Substitutions in an antibody Fv against nitrogen regulatory protein P-II

The starting design is an antibody Fv that sits across a mostly helical face of its target, nitrogen regulatory protein P-II, and reaches onto a neighbouring loop. Every structure and binding effect described here is inferred by computation, and none has been measured.

Target: MKMITAIIQPHRLETVREALNGLGVSGLTVTEVKGYGRQKGHTEIYRGAEYQIHYTPKVKLEIAVSSAVADDVTDAIRNAAGQNKIGDGKIFVFDLGNAIRIRTGESGEDAL

Starting design: VH: QITLKESGPTLVKPTQTLTLTCTFSGFSVSTRFTRVSWIRQPPGKALEWLASIWSINLKINNPSLKSRLTVTKDTSKNQVVLTMTNMDPVDTATYYCARWYPDYFSGTGDDVWGQGTLVTVSS VL: DIQMTQSPSSLSTSVGDRVTITCRASQGIYDDLAWYQQKPGKAPKLLIYAADSLQSGVASRFSGSGSGTDFTFTISSLQPEDVATYFCQQDLSLRWTFGQGTKLEIK

A model of the two together, with the target as the first chain:
């Protein structure tokens, strides 16, 4: 089992959700977050000018999936969220030790 | 070096089913991160997106046409196939297939189109 | 659906002139916009993606700008081979829509 965590641009959220829905991914968690970093060629910015660092709005997606579909899910997220631009985001893939469906007590992949 | 070619009938009668094939050369339809789309252009009018299929077999149809459209991929023939049911004279258009592919090494995604095929729907 | 409206519908100008074409989206689309060139009898060719990013192999006289709802396509110095129809496309959603096009001709 894998936990996929994706940090993406907020305006790409609906497109990513549509792509994941097309793969049969029914459960995901969305959290509004802020990313820290420089958004453009900062070397020109600090040459005699005031240096600024901005937190930028992002969304964090968390999706628990079987290991068998994890690559397809990461491919779908990258394809839907990516615009070949700085700030497109990142995908992190974690090993998931267990999952438990609260309603039924199902565990492991049966809980997904 | 990468080419797409649309093939199929150029004349279809109303109510018939249209089947168009997009054949790839110099590129595999199974290449990771690839999208293949069908787009049509009625004479003198704007382009209209019809359907897409992704390398991971994700299929997305234009909702206004969804019940009429089927898109499939045949990896052994390096082809993408569009089927459109219940053709009508208003469906007369040039039909294109197009590839979207992100090329991260060059910093660009390629957008390669076929030459298009005119399909006329008339009695 | 997101409607894309282009202006002007046609344009006739001279070689060497600066050409400006605009595209307006019916709702905010951030910078999720592409520009295409379609020469008579040929398939569309992608020129600009993400509103302002030049596609590989495209001449530097072509440029794009804008965000939100209002976008501009510019040819800095018109060349004879630029006779074509130009149109925009929104890429915010998987339900892609296109502008009606602008026919560009040389006087």
């Amino acid at each position: 089992m894998k936990m996929i965590t994706a940090i993406i641009q907020p305006h790409r959220l609906e497109t990513v959700r549509e792509a994941l829905n097309g793969l049969g991914v029914s459960g995901l968690t969305v959290t509004e977050v802020k990313g820290y970093g420089r958004q453009k060629g900062h070397t020109e910015i600090y040459r005699g000018a005031e240096y600024q660092i901005h937190y930028t709005p992002k969304v964090k997606l968390e999706i628990a999936v079987s290991s068998a579909v994890a690559d397809d899910v990461t491919d779908a997220i990258r394809n839907a969220a990516g615009q070949n631009k700085i700030g497109d985001g990142k995908i992190f893939v974690f090993d998931l030790g267990n999952a438990i469906r609260i309603r039924t007590g199902e565990s492991g992949e049966d809980a997904l | 070096q990468i080419t797409l070619k649309e093939s199929g009938p150029t004349l279809v009668k109303p109510t018939q089913t249209l089947t168009l094939t997009c054949t790839f050369s110099g590129f595999s339809v199974s290449t990771r991160f690839t999208r293949v789309s069908w787009i049509r252009q009625p004479p003198g009018k704007a382009l209209e997106w019809l359907a897409s299929i992704w390398s991971i077999n994700l299929k997305i149809n234009n909702p206004s046409l969804k019940s009429r459209l089927t898109v499939t991929k045949d990896t052994s023939k390096n082809q993408v196939v569009l089927t459109m049911t219940n053709m009508d004279p208003v469906d007369t258009a040039t039909y294109y297939c197009a590839r979207w592919y992100p090329d991260y090494f060059s910093g660009t995604g390629d957008d390669v189109w076929g030459q298009g095929t005119l399909v006329t729907v008339s009695s | 659906d997101i409607q894309m409206t282009q202006s002007p519908s046609s344009l006739s100008t001279s070689v060497g002139d600066r050409v400006t074409i605009t595209c307006r989206a019916s709702q905010g689309i951030y910078d999720d916009l592409a520009w295409y060139q379609q020469k008579p009898g040929k398939a569309p060719k992608l020129l600009i993606y993400a509103a302002d990013s030049l596609q590989s192999g495209v001449a530097s006289r072509f440029s794009g700008s804008g965000s939100g709802t209002d976008f501009t396509f510019t040819i800095s110095s018109l060349q004879p081979e630029d006779v074509a129809t130009y149109f925009c496309q929104q890429d915010l959603s998987l339900r892609w829509t296109f502008g009606q096009g602008t026919k560009l001709e040389i006087k």

Numbering runs sequentially along each chain, without an antibody scheme. Heavy-chain R32 forms a salt bridge with target D75, while heavy-chain F33, R35 and W100 gather around target N79. Heavy-chain W54, I56 and L58, in CDR-H2, cover a largely nonpolar patch that includes target A19, G22, L23, A76 and A80. Light-chain D31 and D32 pair with target K85 and R12 respectively, light-chain Y30 rests on target H11, and CDR-L3 runs along target R12, T15 and E18. Each round modifies the parent sequence, meaning the best design so far, and is judged against it.

What happens when heavy-chain G107H puts a ring into CDR-H3? The variant scores far below the parent sequence. Glycine only grazes target N84, and with histidine the complex cannot be modelled reliably. The ring may be too bulky for this spot, but that is an inference. Glycine stays.

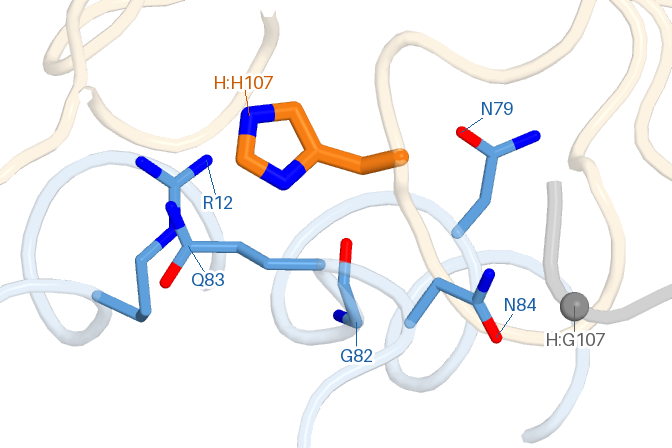
Heavy-chain G107H is laid onto the parent's pose near target R12, N79, Q83 and N84, with the old side chain gray, the new one orange and target residues blue. Dashes in these pictures mark polar contacts in a single prediction; a bond that most other predictions lack is treated as absent in the text.

How does an amide fare there, in heavy-chain G107N? It scores level with the parent sequence. The glancing contact becomes a backbone hydrogen bond with target N84, so asparagine seems to fit, but the bond brings no evident advantage and the substitution is not kept.

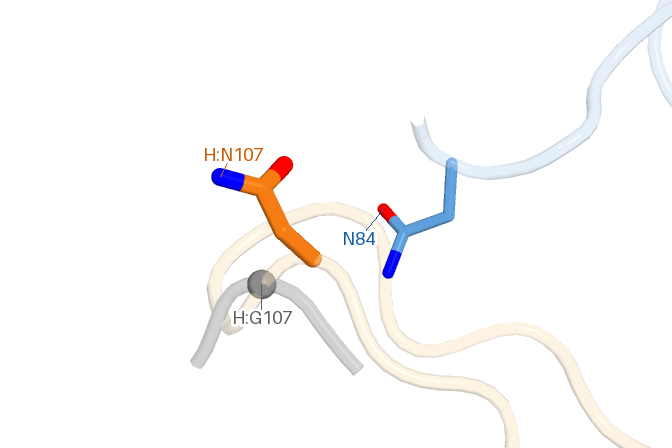
Heavy-chain G107N is shown beside target N84.

What does heavy-chain R32N do in CDR-H1? It is predicted to diminish binding sharply and is dropped. Arginine lies against target D75 and pairs with its negative charge, whereas the variant has no trustworthy placement on the target. Asparagine is shorter and neutral, so losing the salt bridge is the likely cause.

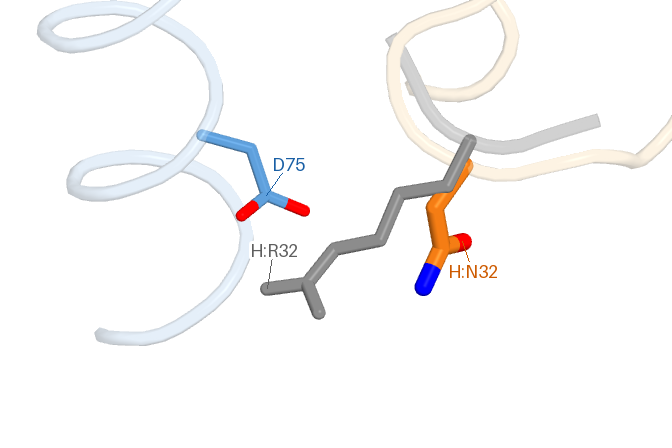
Heavy-chain R32N is shown with target D75.

What follows from exchanging rings in CDR-L1, with light-chain Y30H? This substitution is predicted to boost binding and enters the parent sequence. Histidine rests on target H11 as tyrosine does, and light-chain L92 now reaches that residue too. The smaller ring may let both loops settle around it.

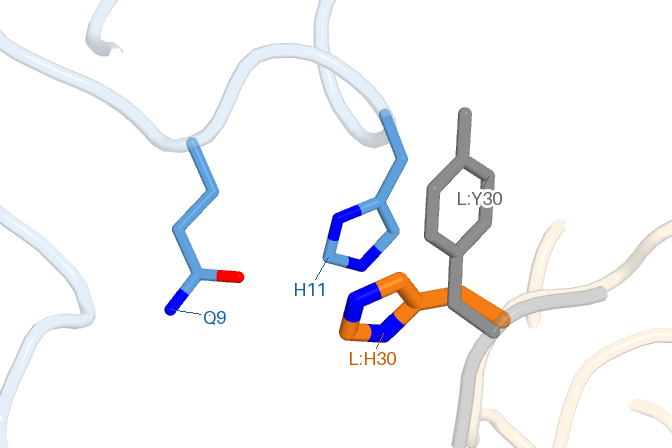
Light-chain Y30H appears with target Q9 and H11.

How does the complex respond to heavy-chain R35T/W54L, spanning CDR-H1 and CDR-H2? The pair is predicted to destabilize it and is set aside. In this comparison, both arginine and threonine merely brush target N79. Tryptophan covers target A19, A76, N79 and A80, while leucine keeps only N79, adding a backbone hydrogen bond. Heavy-chain I56 also loses target L23, D75 and A76. New polar links from heavy-chain R32 and N57 to target D71 and D72 apparently cannot repay the lost packing, though neither substitution can be blamed alone.

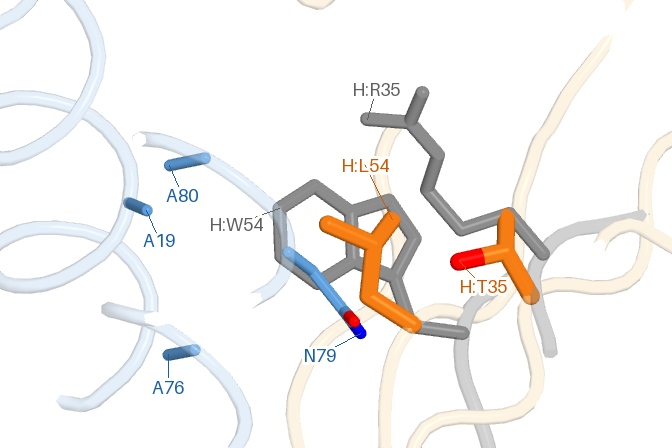
Heavy-chain R35T/W54L is shown with target A19, A76, N79 and A80.

What if light-chain D32Y trades an acid for an aromatic ring in CDR-L1? The result scores far below the parent sequence, so aspartate remains. It forms hydrogen bonds with target H11 and Q83 and a salt bridge with target R12. Tyrosine touches the same residues but makes none of those bonds, suggesting that this polar site needs a matching charge more than it needs covering.

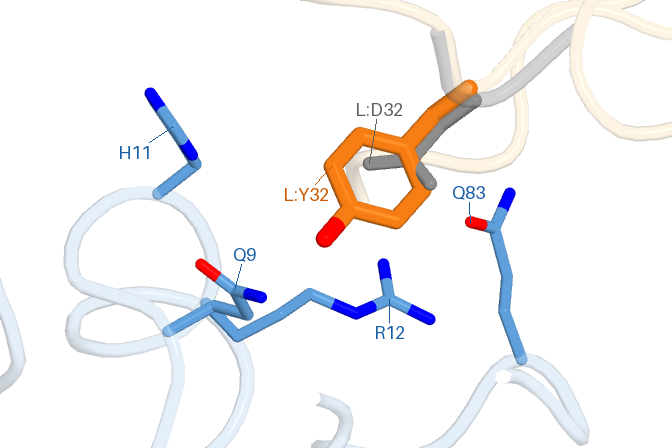
Light-chain D32Y appears among target Q9, H11, R12 and Q83.

Where does light-chain H30W, with its double ring, come out? Tryptophan is predicted to diminish binding, and histidine is retained. Both lie against target H11, but tryptophan costs light-chain L92 its contact there. Of the three rings tried, only the smallest allows that contact, which supports the idea that space is limited.

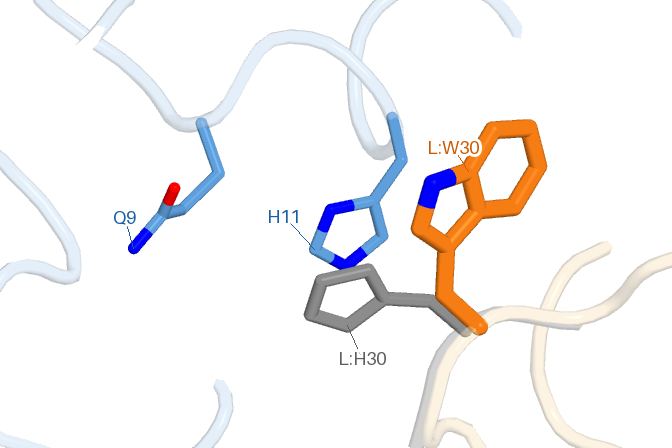
Light-chain H30W is shown near target Q9 and H11.

What difference does one carbon make, in heavy-chain I56V? This CDR-H2 substitution is predicted to stabilize the complex and is carried forward. Valine keeps target L23, D72 and D75 but gives up A76, while light-chain D52 gains a salt bridge with target K85. A small shift in seating could be responsible, since the local contacts do not explain the gain.

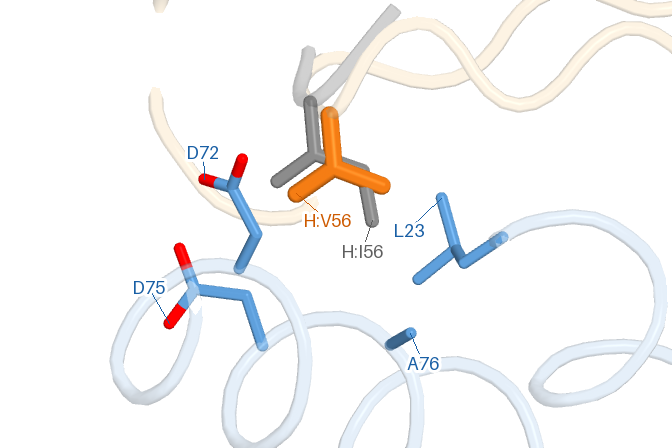
Heavy-chain I56V appears with target L23, D72, D75 and A76.

How is a charge received in the same loop, with heavy-chain L58D? It scores below the parent sequence and is discarded. Leucine covers target A19 and G22, whereas aspartate only skims target A76 and N79. Heavy-chain F33 and R35 lose their hydrogen bonds to target N79, despite new packing elsewhere on target R78 and A80. A carboxylate probably suits the nonpolar patch poorly and shifts the antibody.

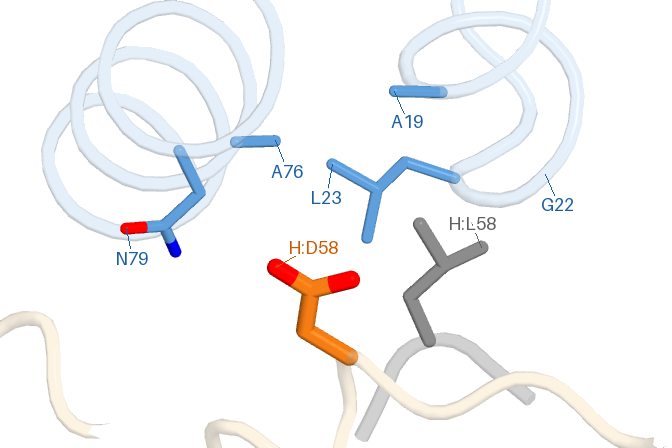
Heavy-chain L58D is shown with target A19, G22, L23, A76 and N79.

What about the framework substitution light-chain Y49L? Predicted binding is essentially unchanged, and tyrosine stays. Its faint contact with target Q83 and N84 disappears with leucine. The model also loses the hydrogen bonds from heavy-chain R35 to target N79 and the packing of light-chain D32 on target R12, so a lost contact need not carry a penalty.

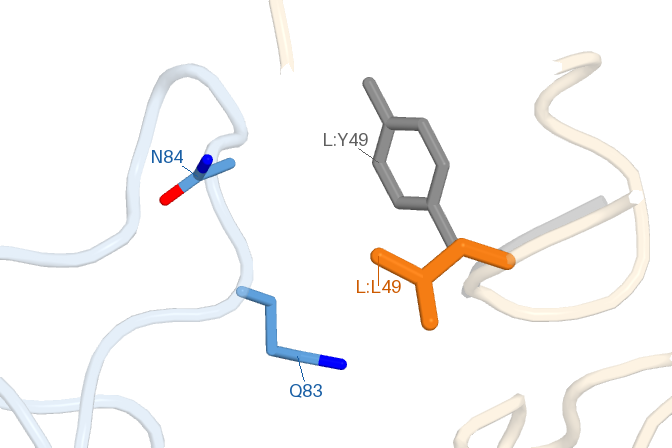
Light-chain Y49L appears near target Q83 and N84.

What comes of combining heavy-chain R32T/light-chain D91L? The pair is predicted to destabilize the complex severely and is rejected. In the parent sequence, the arginine pairs with target D75, and the CDR-L3 aspartate makes a backbone hydrogen bond with target R12. The variant yields no dependable bound structure. This echoes heavy-chain R32N, although the light-chain substitution may also contribute.

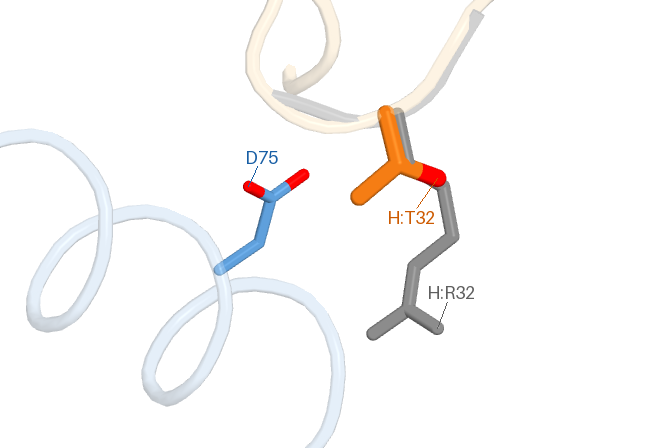
Heavy-chain R32T is shown beside target D75.

How does CDR-H3 take heavy-chain F105P/D110L? The variant scores far above the parent sequence and replaces it. Neither position holds a lasting contact with the target before or after, so contacts do not explain the result. Proline restricts the backbone and leucine removes a charge, which might favor a suitable loop shape, but the credit belongs to the pair.

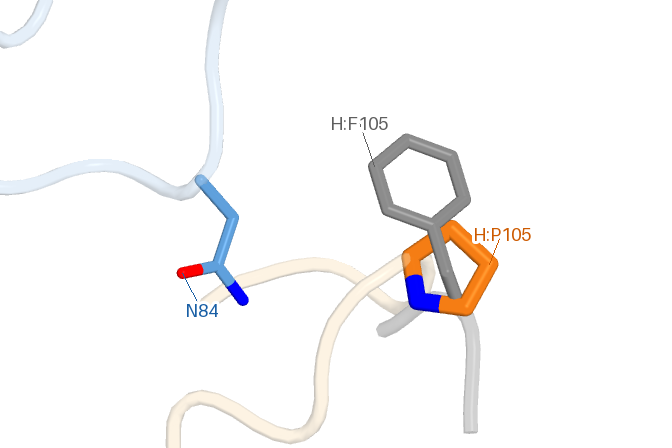
Heavy-chain F105P appears with target N84.

What does heavy-chain V56I do, restoring isoleucine in this background? The two score about equally, and valine is kept. Valine here touches target L23 and D72, and isoleucine adds D75 and A76. Heavy-chain L58 also gains target L23, and heavy-chain R35 no longer lies close to the like-charged target R12. As none of this shifts the outcome, valine's earlier advantage may depend on the surrounding sequence.

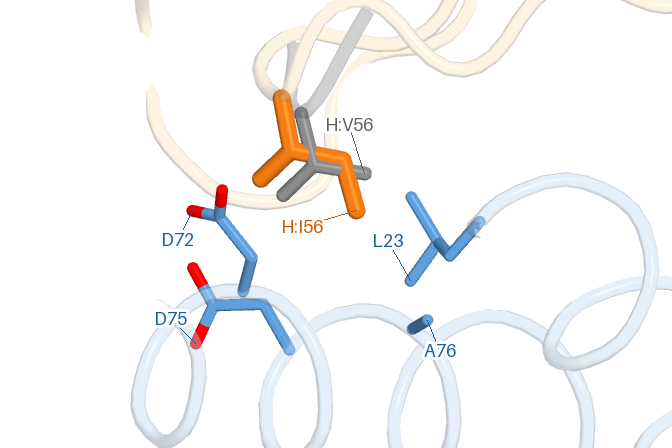
Heavy-chain V56I is shown among target L23, D72, D75 and A76.

And a small polar side chain in CDR-H2, from heavy-chain L58S? Serine is predicted to diminish binding greatly, so leucine stays. Contact moves from target A19 and G22 to L23, and heavy-chain W54 loses target A19 and A76. New hydrogen bonds from heavy-chain R32 and W54 to target T74 and N79 do not appear to compensate. Together with the aspartate result, this suggests that leucine's nonpolar bulk helps seat the loop.

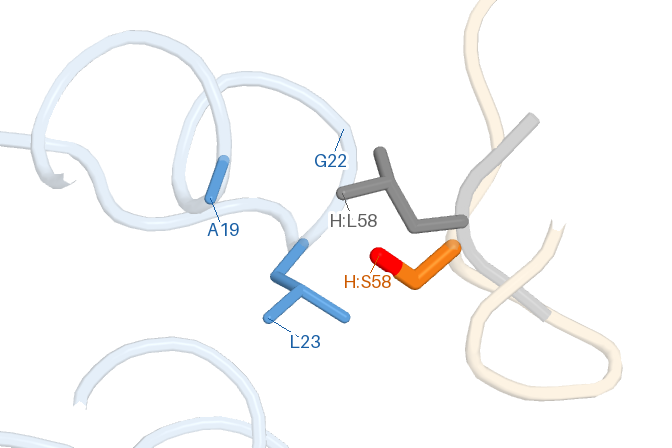
Heavy-chain L58S appears with target A19, G22 and L23.

What is the effect of heavy-chain T34I in CDR-H1? It scores on a par with the parent sequence and is not adopted. Both side chains scarcely reach target N79, which may explain the tolerance. Added packing of heavy-chain R32 on target D75 and heavy-chain P102 on target R78 makes no clear difference.

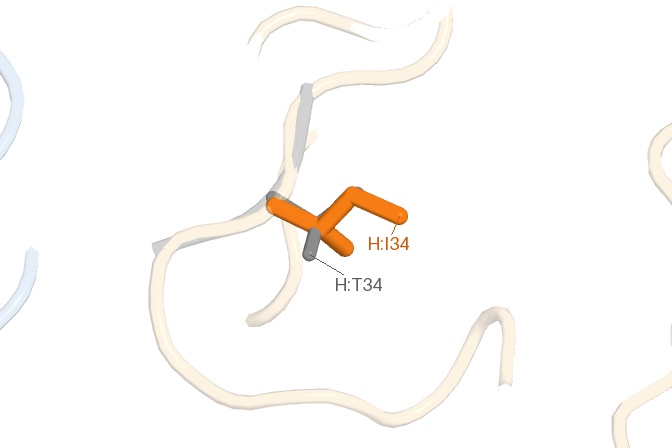
Heavy-chain T34I is shown with no target residue near enough to draw.

How does serine compare with glycine, in heavy-chain G107S? Predicted binding holds steady, and the parent sequence stands. Like asparagine, serine turns a light touch on target N84 into a backbone hydrogen bond. The position seems to accept modest polar side chains, though not the larger histidine.

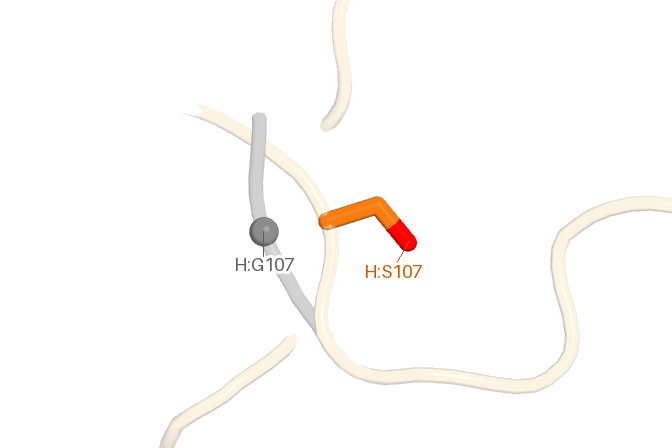
Heavy-chain G107S appears with no target residue within drawing distance.

The best design of the series carries heavy-chain I56V/F105P/D110L and light-chain Y30H. It scores far above the starting design, and its interface is predicted with confidence.

Its sequence: VH: QITLKESGPTLVKPTQTLTLTCTFSGFSVSTRFTRVSWIRQPPGKALEWLASIWSVNLKINNPSLKSRLTVTKDTSKNQVVLTMTNMDPVDTATYYCARWYPDYPSGTGLDVWGQGTLVTVSS VL: DIQMTQSPSSLSTSVGDRVTITCRASQGIHDDLAWYQQKPGKAPKLLIYAADSLQSGVASRFSGSGSGTDFTFTISSLQPEDVATYFCQQDLSLRWTFGQGTKLEIK

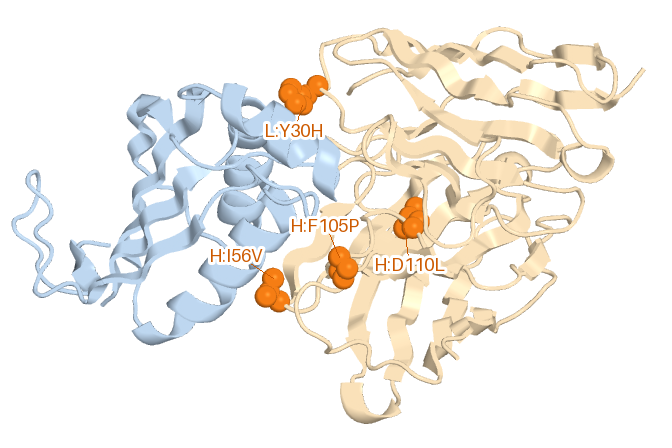
The whole final complex shows the target in pale blue, the binder in pale orange and the side chains that differ from the start as orange spheres.

What, then, does this target want from a binder? The predictions favor complementary charges, with heavy-chain R32 facing target D75 and light-chain D32 facing target R12. Over the nonpolar helical patch they favor heavy-chain L58, valine or isoleucine at heavy-chain 56, and probably heavy-chain W54, which is varied only within a pair. At target H11, compact light-chain H30 is preferred to larger rings. The final model also holds target N79 through heavy-chain F33 and R35, and pairs light-chain D31 and R95 with target K85 and E18, though no round isolates these residues.

In CDR-H3, the predictions favor heavy-chain P105 and L110 together, while heavy-chain Y104 and T108 lie against the target's loop. They argue against removing the charge at position 32 of either chain, putting a small polar or acidic residue at heavy-chain 58, or placing histidine at heavy-chain 107. Extra contacts alone are a poor guide to predicted binding here, since several variants gain them and score no higher.